# A nanobody interface on a YokE-like PH domain

The nanobody examined here covers a largely helical surface of a YokE-like PH domain-containing protein from Candidatus Saccharibacteria. Leucines give this surface a hydrophobic patch, and aspartates and glutamates make its surroundings acidic. All structures and binding outcomes described below are computational estimates, and none has been measured.

Target sequence: MEFRIEDLTGIGEYSEKEFLSKKGEHEGELFLAPNGKVFLVQRKNTIEVRTDKNLSRLLREQYESVMISRYFGNGGIEVVMSGQMSLDEIYDMARLSYNLSKELE

Starting nanobody: EVQLLESGGGLVQPGGSLRLSCAASGFTSSDYFMSWVRQAPGKGPEWVSGISGSGRSTYYADSVKGRFTISRDNSKNTLYLQMNSLRAEDTAVYYCAKEKVTDDGGTEEYRGQGTLVTVSS

Co-folded model of the target and the binder:
Amino acid sequence: MEFRIEDLTGIGEYSEKEFLSKKGEHEGELFLAPNGKVFLVQRKNTIEVRTDKNLSRLLREQYESVMISRYFGNGGIEVVMSGQMSLDEIYDMARLSYNLSKELE
Amino acid sequence: EVQLLESGGGLVQPGGSLRLSCAASGFTSSDYFMSWVRQAPGKGPEWVSGISGSGRSTYYADSVKGRFTISRDNSKNTLYLQMNSLRAEDTAVYYCAKEKVTDDGGTEEYRGQGTLVTVSS
């Protein structure tokens, strides 16, 4: 099974935007909280979510398949979907990111 | 208003056990990764343990692995830390913590007032 945004429960409203490279090529999808903040980036083989820097470091130490997020930097993680982090935990992290992102501003 | 209230600390002999509680209010704690952090006298804060929003994934500092167990009861909006085989080095004020972020991904957290654990003969 793989991550699907429609299976993410326990969050409110969100919007979706196409994520394009500098050359206009499709990179994936951006998902935004109602305040316009991105809370999840879905690429072909990875998911990126917002954390804080300490949690990002903790998770990167626990899982070889968890990296610094390209989008969020070291204030987030990028997760290989076929890696060590379970799908349930990925949904937990996505829900966390949504709630953290809503609180910005 | 986010509020966190730690309890369950006290004086205990080495090898003993204590169970800490953290009552959360002002937010749904099951939406967040939650942590226990401790601070020994004259030292900086040390992350001890963390738990995912659902409670399915738990994480521990090496210094407490095998001795401490983090858990949560989401129906009571409450976080727990079961501490077994306590050592003098575990003496500290223990805080539960909720993440807070800034736009730059900075590290901030909400903490309660803490509960003192003293491990002494």

Initially, the binder's Y32 and F33 in CDR1, with framework residue W47, lie against the target's leucines. CDR2 faces target D88, E89 and D92, while CDR3 reaches target D52, L100, E103 and L104. Each round modifies the template, the best design so far, and its substitutions are carried forward only if the variant ranks higher.

## The acidic helix and the leucine patch

Round 1 combines F33E, S52H and K98R, and is predicted to be severely damaging. In the template, binder F33 rests on target L55 and L96, binder S52 hydrogen-bonds to target D92, and binder K98 forms a salt bridge with target E103. The variant cannot be placed reliably. A carboxylate among leucines is a plausible cause, although either of the other changes could disrupt a polar contact.

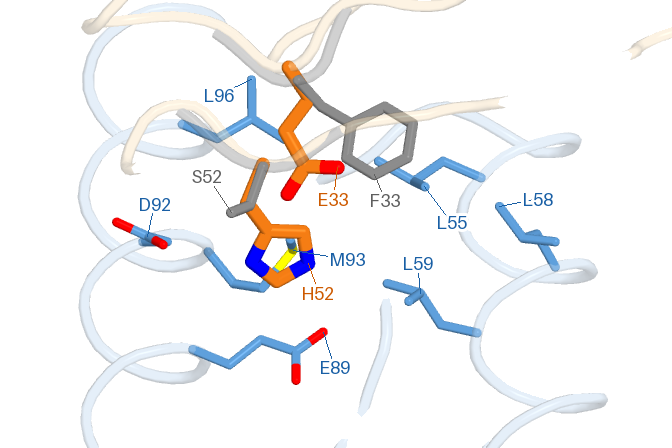
F33E and S52H are overlaid on the template pose near target L55, D92 and L96, with old side chains in gray, new ones in orange and target residues in blue. The close-ups each come from a single predicted structure, whose polar contacts are dashed; the text goes by what most predictions agree on, which may be fewer bonds.

Round 2 introduces R56S and V101I, which together are predicted to boost binding. Binder position 56 trades a salt bridge with target D88 for a hydrogen bond to D92. Isoleucine keeps the valine's contacts with target D52, L100 and L104 and also reaches R50, consistent with its extra carbon. Either change may account for the gain, and both enter the template.

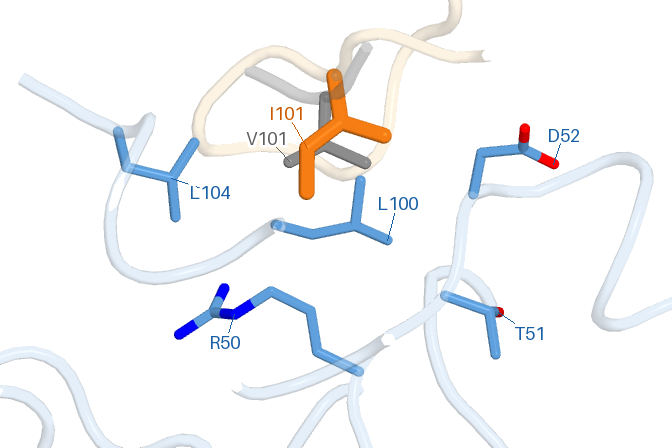
V101I is shown among target R50, D52, L100 and L104.

In round 3, S54Y and D104E are predicted to be tolerated, without a gain that would change the template. Tyrosine keeps the backbone hydrogen bond to target D92 and replaces the serine's side-chain bond with packing against target R95. Binder S56 gains contacts with target D88, E89 and D92, perhaps in compensation. Binder position 104 loses only a marginal contact with target K53.

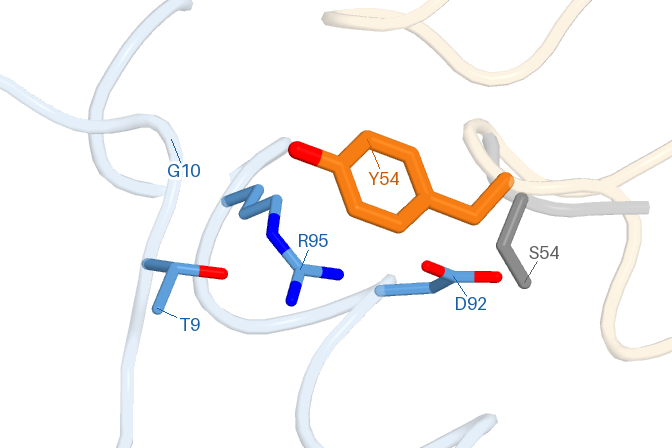
S54Y appears beside target D92 and R95.

Round 4, with D31I, G53R and I101M, ranks far lower and yields no trustworthy pose. The template's D31 lies against target N99, its G53 grazes target D92, and its I101 sits against target L100 and L104. Although arginine complements an acidic surface in charge, it may not fit where glycine stood. The other substitutions could also contribute.

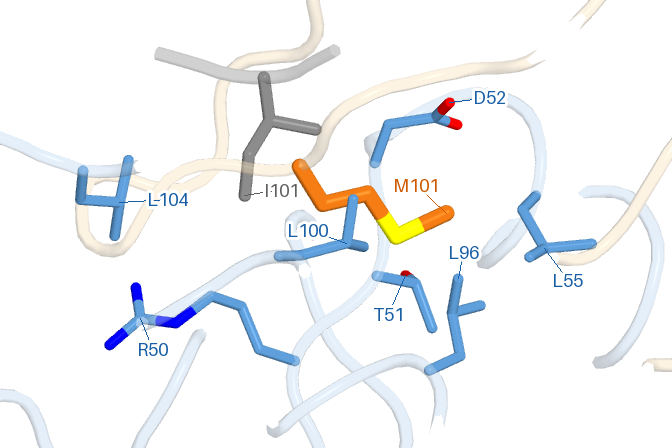
I101M is superimposed on the template pose near target R50, D52, L100 and L104.

The round 5 pair, G53K and T107H, is expected to reduce affinity sharply. Lysine replaces the glycine next to target D92, and histidine replaces a threonine resting on target D52. Again no dependable complex emerges. The recurrence suggests limited room at binder position 53, though the histidine's effect cannot be separated.

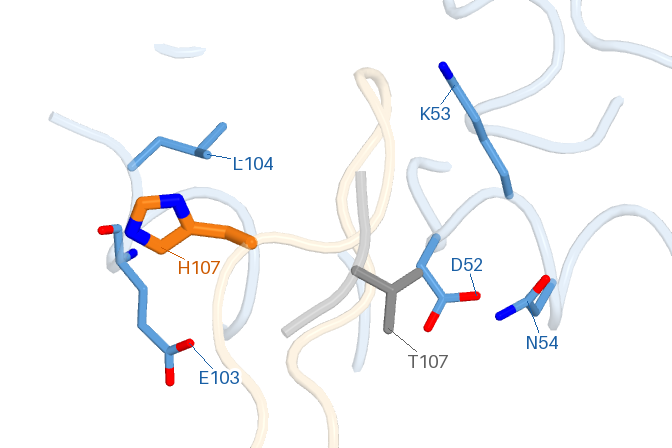
T107H is laid onto the template pose beside target D52, K53 and N54.

## The CDR3 contacts and neighbouring CDR1

Round 6 makes S56G and E99H, and ranks level with the template, which is retained. Histidine replaces a glutamate lying close to the like-charged target D52 and forms a hydrogen bond with that aspartate. Glycine, meanwhile, gives up the serine's bond to target D92. A gain in one loop may offset a loss in the other, or both may matter little.

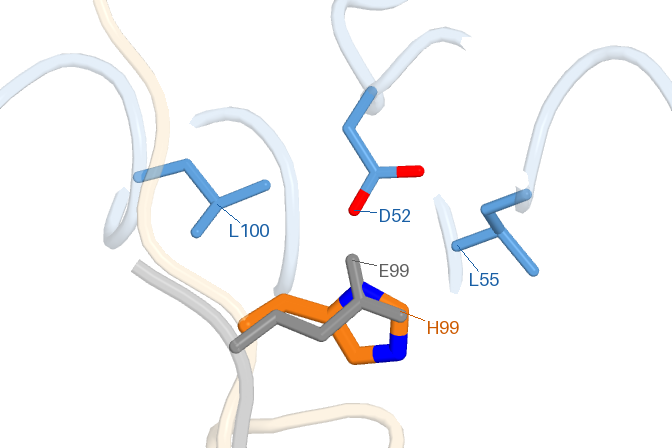
E99H is shown with target D52, L55 and L100.

With Y32I and S56Q, round 7 comes out far behind in the prediction. The template's Y32 spans target L96, N99, L100 and E103 and hydrogen-bonds to the last, while its S56 bonds to target D92. The variant's placement is uncertain. Isoleucine offers neither the broad ring nor the hydroxyl, and glutamine may be too long to reproduce the serine's bond.

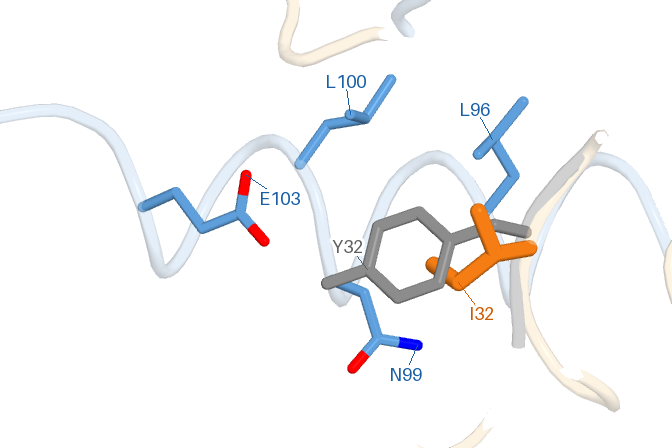
Y32I is overlaid on the template pose against target L96, N99, L100 and E103.

Round 8 combines S56R, E99P and I101V, and comes out about even in the prediction, leaving the template unchanged. Arginine returns from target D92 to the D88 salt bridge, valine touches only target L100 and L104, and proline meets target L100 instead of D52. Binder D31 gains a backbone hydrogen bond to target N99, and binder Y59 leaves target L58. This variant is simply the starting design plus E99P, so matching the improved template suggests that replacing the glutamate has some value.

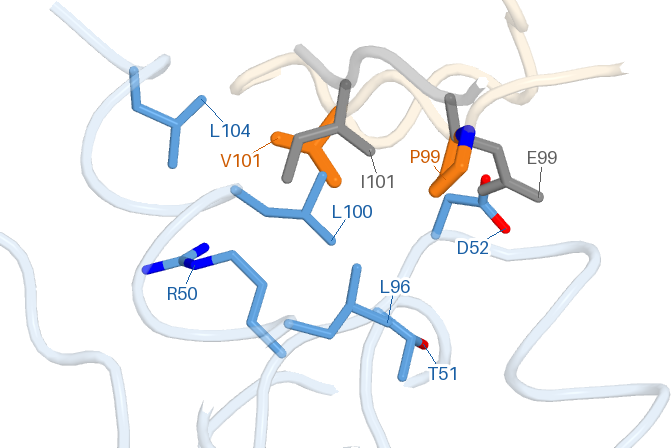
I101V and E99P appear near target D52, L100 and L104.

In round 9, S30K and I101L are predicted to diminish binding greatly. Neither residue at binder position 30 makes a persistent contact. Leucine retains target R50, D52 and L100 but loses L104, and the salt bridge between binder D103 and target K37 disappears. Since valine and isoleucine both reach target L104, branching near the backbone may suit this site, although an indirect effect of lysine remains possible.

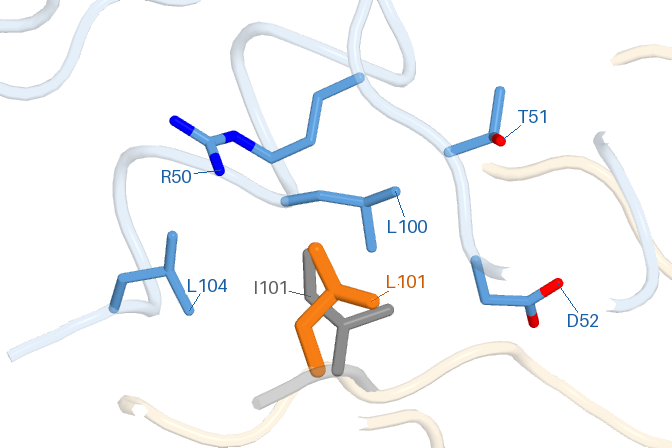
I101L is drawn with target R50, D52, L100 and L104.

## The polar contacts of CDR2 and CDR1

Round 10 introduces S52A and S54T, and ranks far lower. Both template serines hydrogen-bond to target D92, whereas their replacements only brush it. Binder S57 switches its hydrogen bond from target E89 to D92, and binder Y59 loses target Y63. Alanine lacks a hydroxyl and threonine adds a methyl beside its own, so these small changes appear to unsettle a closely fitted network.

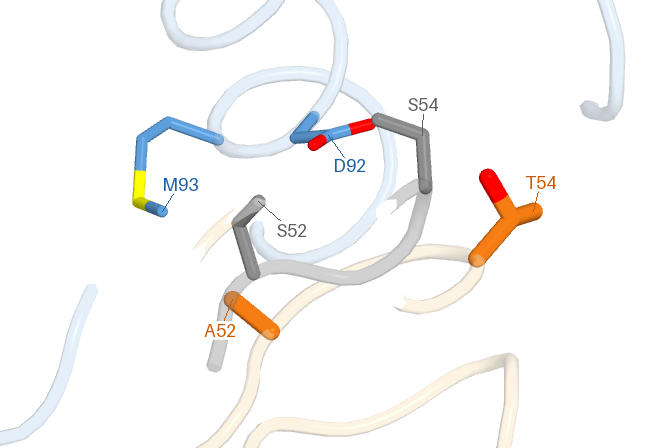
S52A and S54T are shown beside target D92 and M93.

The round 11 substitutions, D31T and Y32F, are expected to reduce affinity. Threonine hydrogen-bonds to target N99, against which the aspartate only rested. Phenylalanine preserves the ring's packing but cannot bond to target E103. The missing hydroxyl is the more evident explanation, though it is not tested alone.

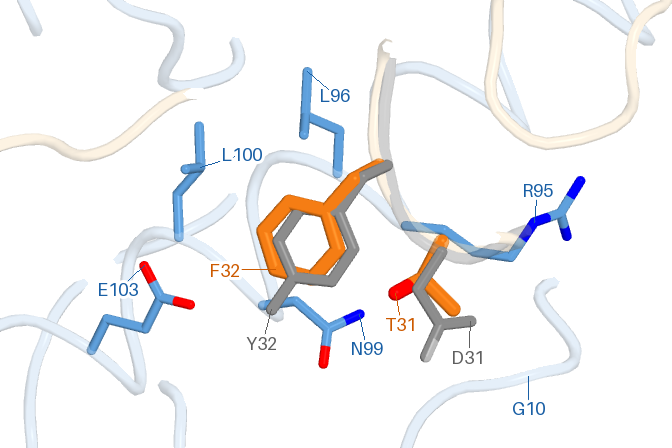
Y32F and D31T appear against target L96, N99, L100 and E103.

Round 12 pairs G53H with K100Y and is predicted to be strongly damaging. In the template, binder K100 has no lasting target contact and binder G53 just reaches target D92. The variant has no credible bound arrangement. Histidine thus fares like arginine and lysine at position 53, supporting a need for glycine's size or flexibility, although each comes with other substitutions.

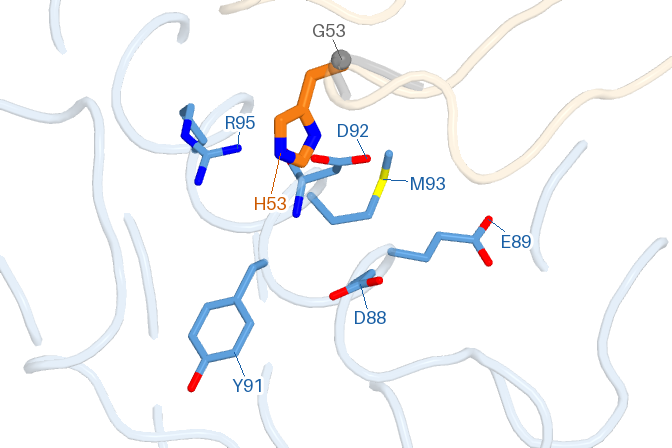
G53H is superimposed on the template pose near target E89, D92 and R95.

Round 13, carrying D31L and Y32G, comes out far behind in the prediction, with no reliable pose. Leucine puts a nonpolar group where the aspartate met target N99, and glycine removes the ring that covered target L96 and L100 along with its bond to E103. Read with rounds 7 and 11, this suggests that both parts of the tyrosine contribute.

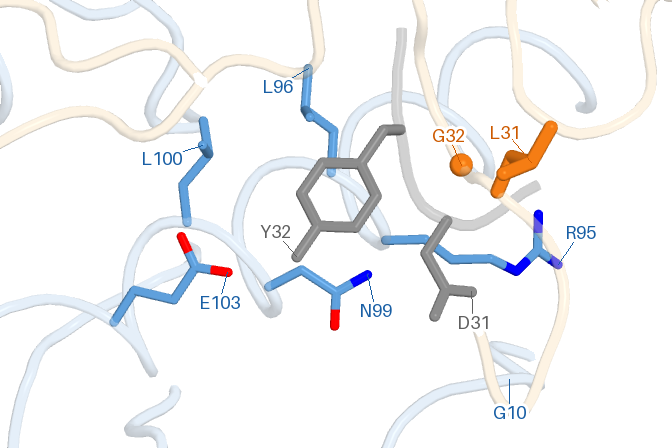
Y32G and D31L are shown with target L96, N99, L100 and E103.

In round 14, S56Q and S57I are predicted to diminish binding substantially. Glutamine loses the hydrogen bond to target D92 and merely skims D88. Isoleucine still lies against target E89 but cannot bond to it. Binder Y59 also loses target Y63, and a new backbone bond from binder D31 to target N99 apparently does not compensate. Small hydroxyl groups seem better suited to these carboxylates.

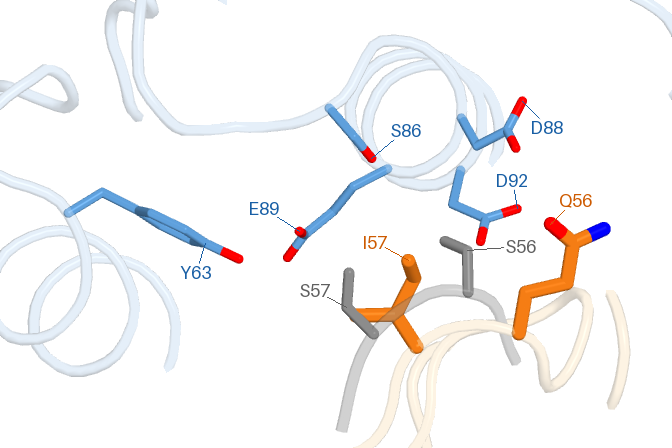
S57I and S56Q appear near target Y63, D88, E89 and D92.

Round 15 makes S52D and G55N, and is expected to reduce affinity severely. The template's S52 donates a hydrogen bond to target D92, which its G55 lightly touches. The variant cannot be positioned with confidence. Aspartate would set one negative charge against another, and asparagine may additionally crowd the turn.

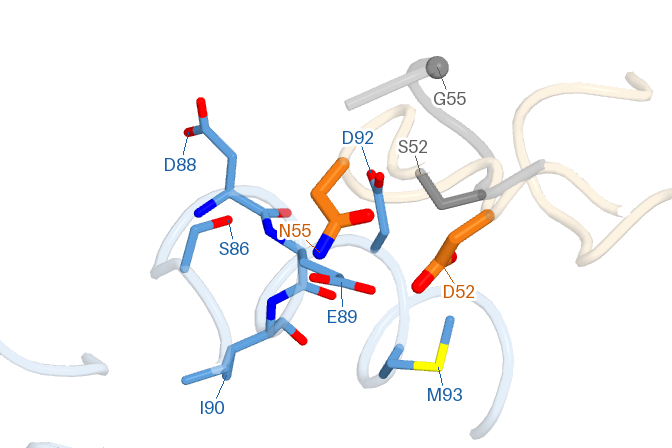
S52D and G55N are laid onto the template pose near target E89, D92 and M93.

With S54N and S57H, round 16 ranks far lower. Both new side chains hydrogen-bond to target D92, but binder position 54 loses its backbone bond there and position 57 loses its bond to target E89. Binder Y59 again parts from target Y63, now leaning on E89, while binder D31 gains the backbone bond to target N99. Hydrogen-bonding ability alone therefore seems insufficient, perhaps because larger residues displace the loop.

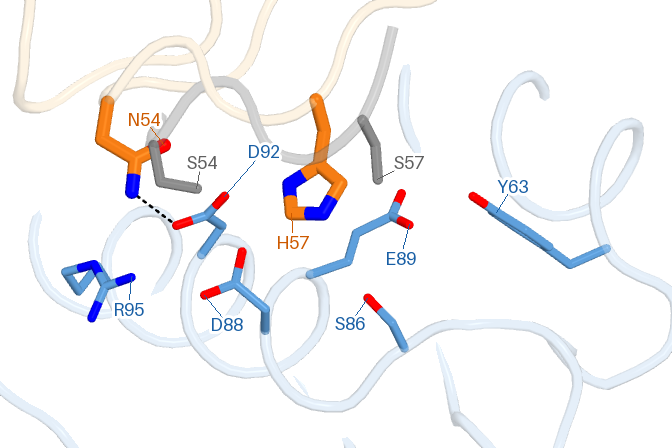
S57H and S54N are drawn with target Y63, D88, E89 and D92.

## CDR3 beside target D52

Round 17 combines E99F, T102V and G105N, and is predicted to be highly advantageous, so all three enter the template. Phenylalanine removes the like charge beside target D52, stays in contact with it, and extends to target L55 and L100. Valine, like the threonine before it, only grazes target L104, and asparagine loses the glycine's backbone hydrogen bond to target K53.

The gain comes even though binder Y32 loses target L100, binder I101 loses target R50, and binder D103 loses its salt bridge with target K37. Covering leucines with an aromatic ring is the likeliest explanation, since the histidine and proline variants also remove the acid yet only match their template. No variant isolates E99F, however.

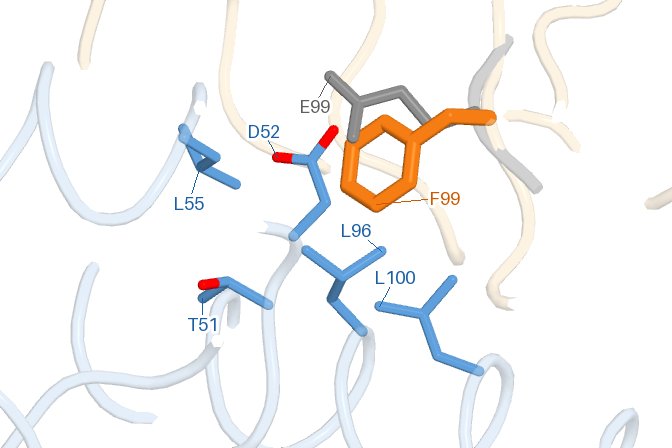
E99F is shown among target D52, L55, L96 and L100.

## The interface as a whole

The round 17 design is the best overall and ranks far higher than the start in the prediction. It carries R56S, E99F, V101I, T102V and G105N.

Final nanobody: EVQLLESGGGLVQPGGSLRLSCAASGFTSSDYFMSWVRQAPGKGPEWVSGISGSGSSTYYADSVKGRFTISRDNSKNTLYLQMNSLRAEDTAVYYCAKFKIVDDNGTEEYRGQGTLVTVSS

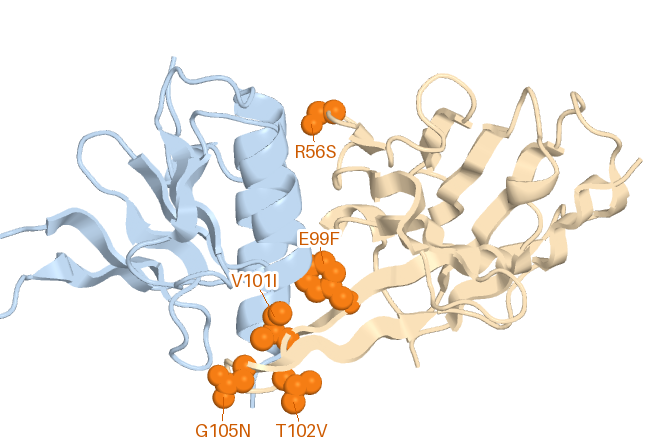
The final complex is shown with the target in pale blue, the binder in pale orange and the side chains that differ from the start as orange spheres.

Because substitutions are made in groups, preferences at single positions remain inferences. Over the target's leucine patch, the predictions favor hydrophobic side chains: the binder's F33, W47 and F99, with a β-branched residue such as isoleucine at 101. They also favor tyrosine at binder position 32, whose hydroxyl joins binder K98 in engaging target E103.

Along the acidic helix, the predictions favor small hydrogen-bond donors, with binder serines 52, 54 and 56 meeting target D92 and serine 57 meeting target E89. Binder positions 54 and 56 allow some variation, but the variants that separate binder Y59 from target Y63 all rank far lower. The changes to avoid are bulk in place of the binder's G53, larger residues at 52 or 57, loss of the ring or hydroxyl at 32, and acidic side chains facing the target's leucines or carboxylates.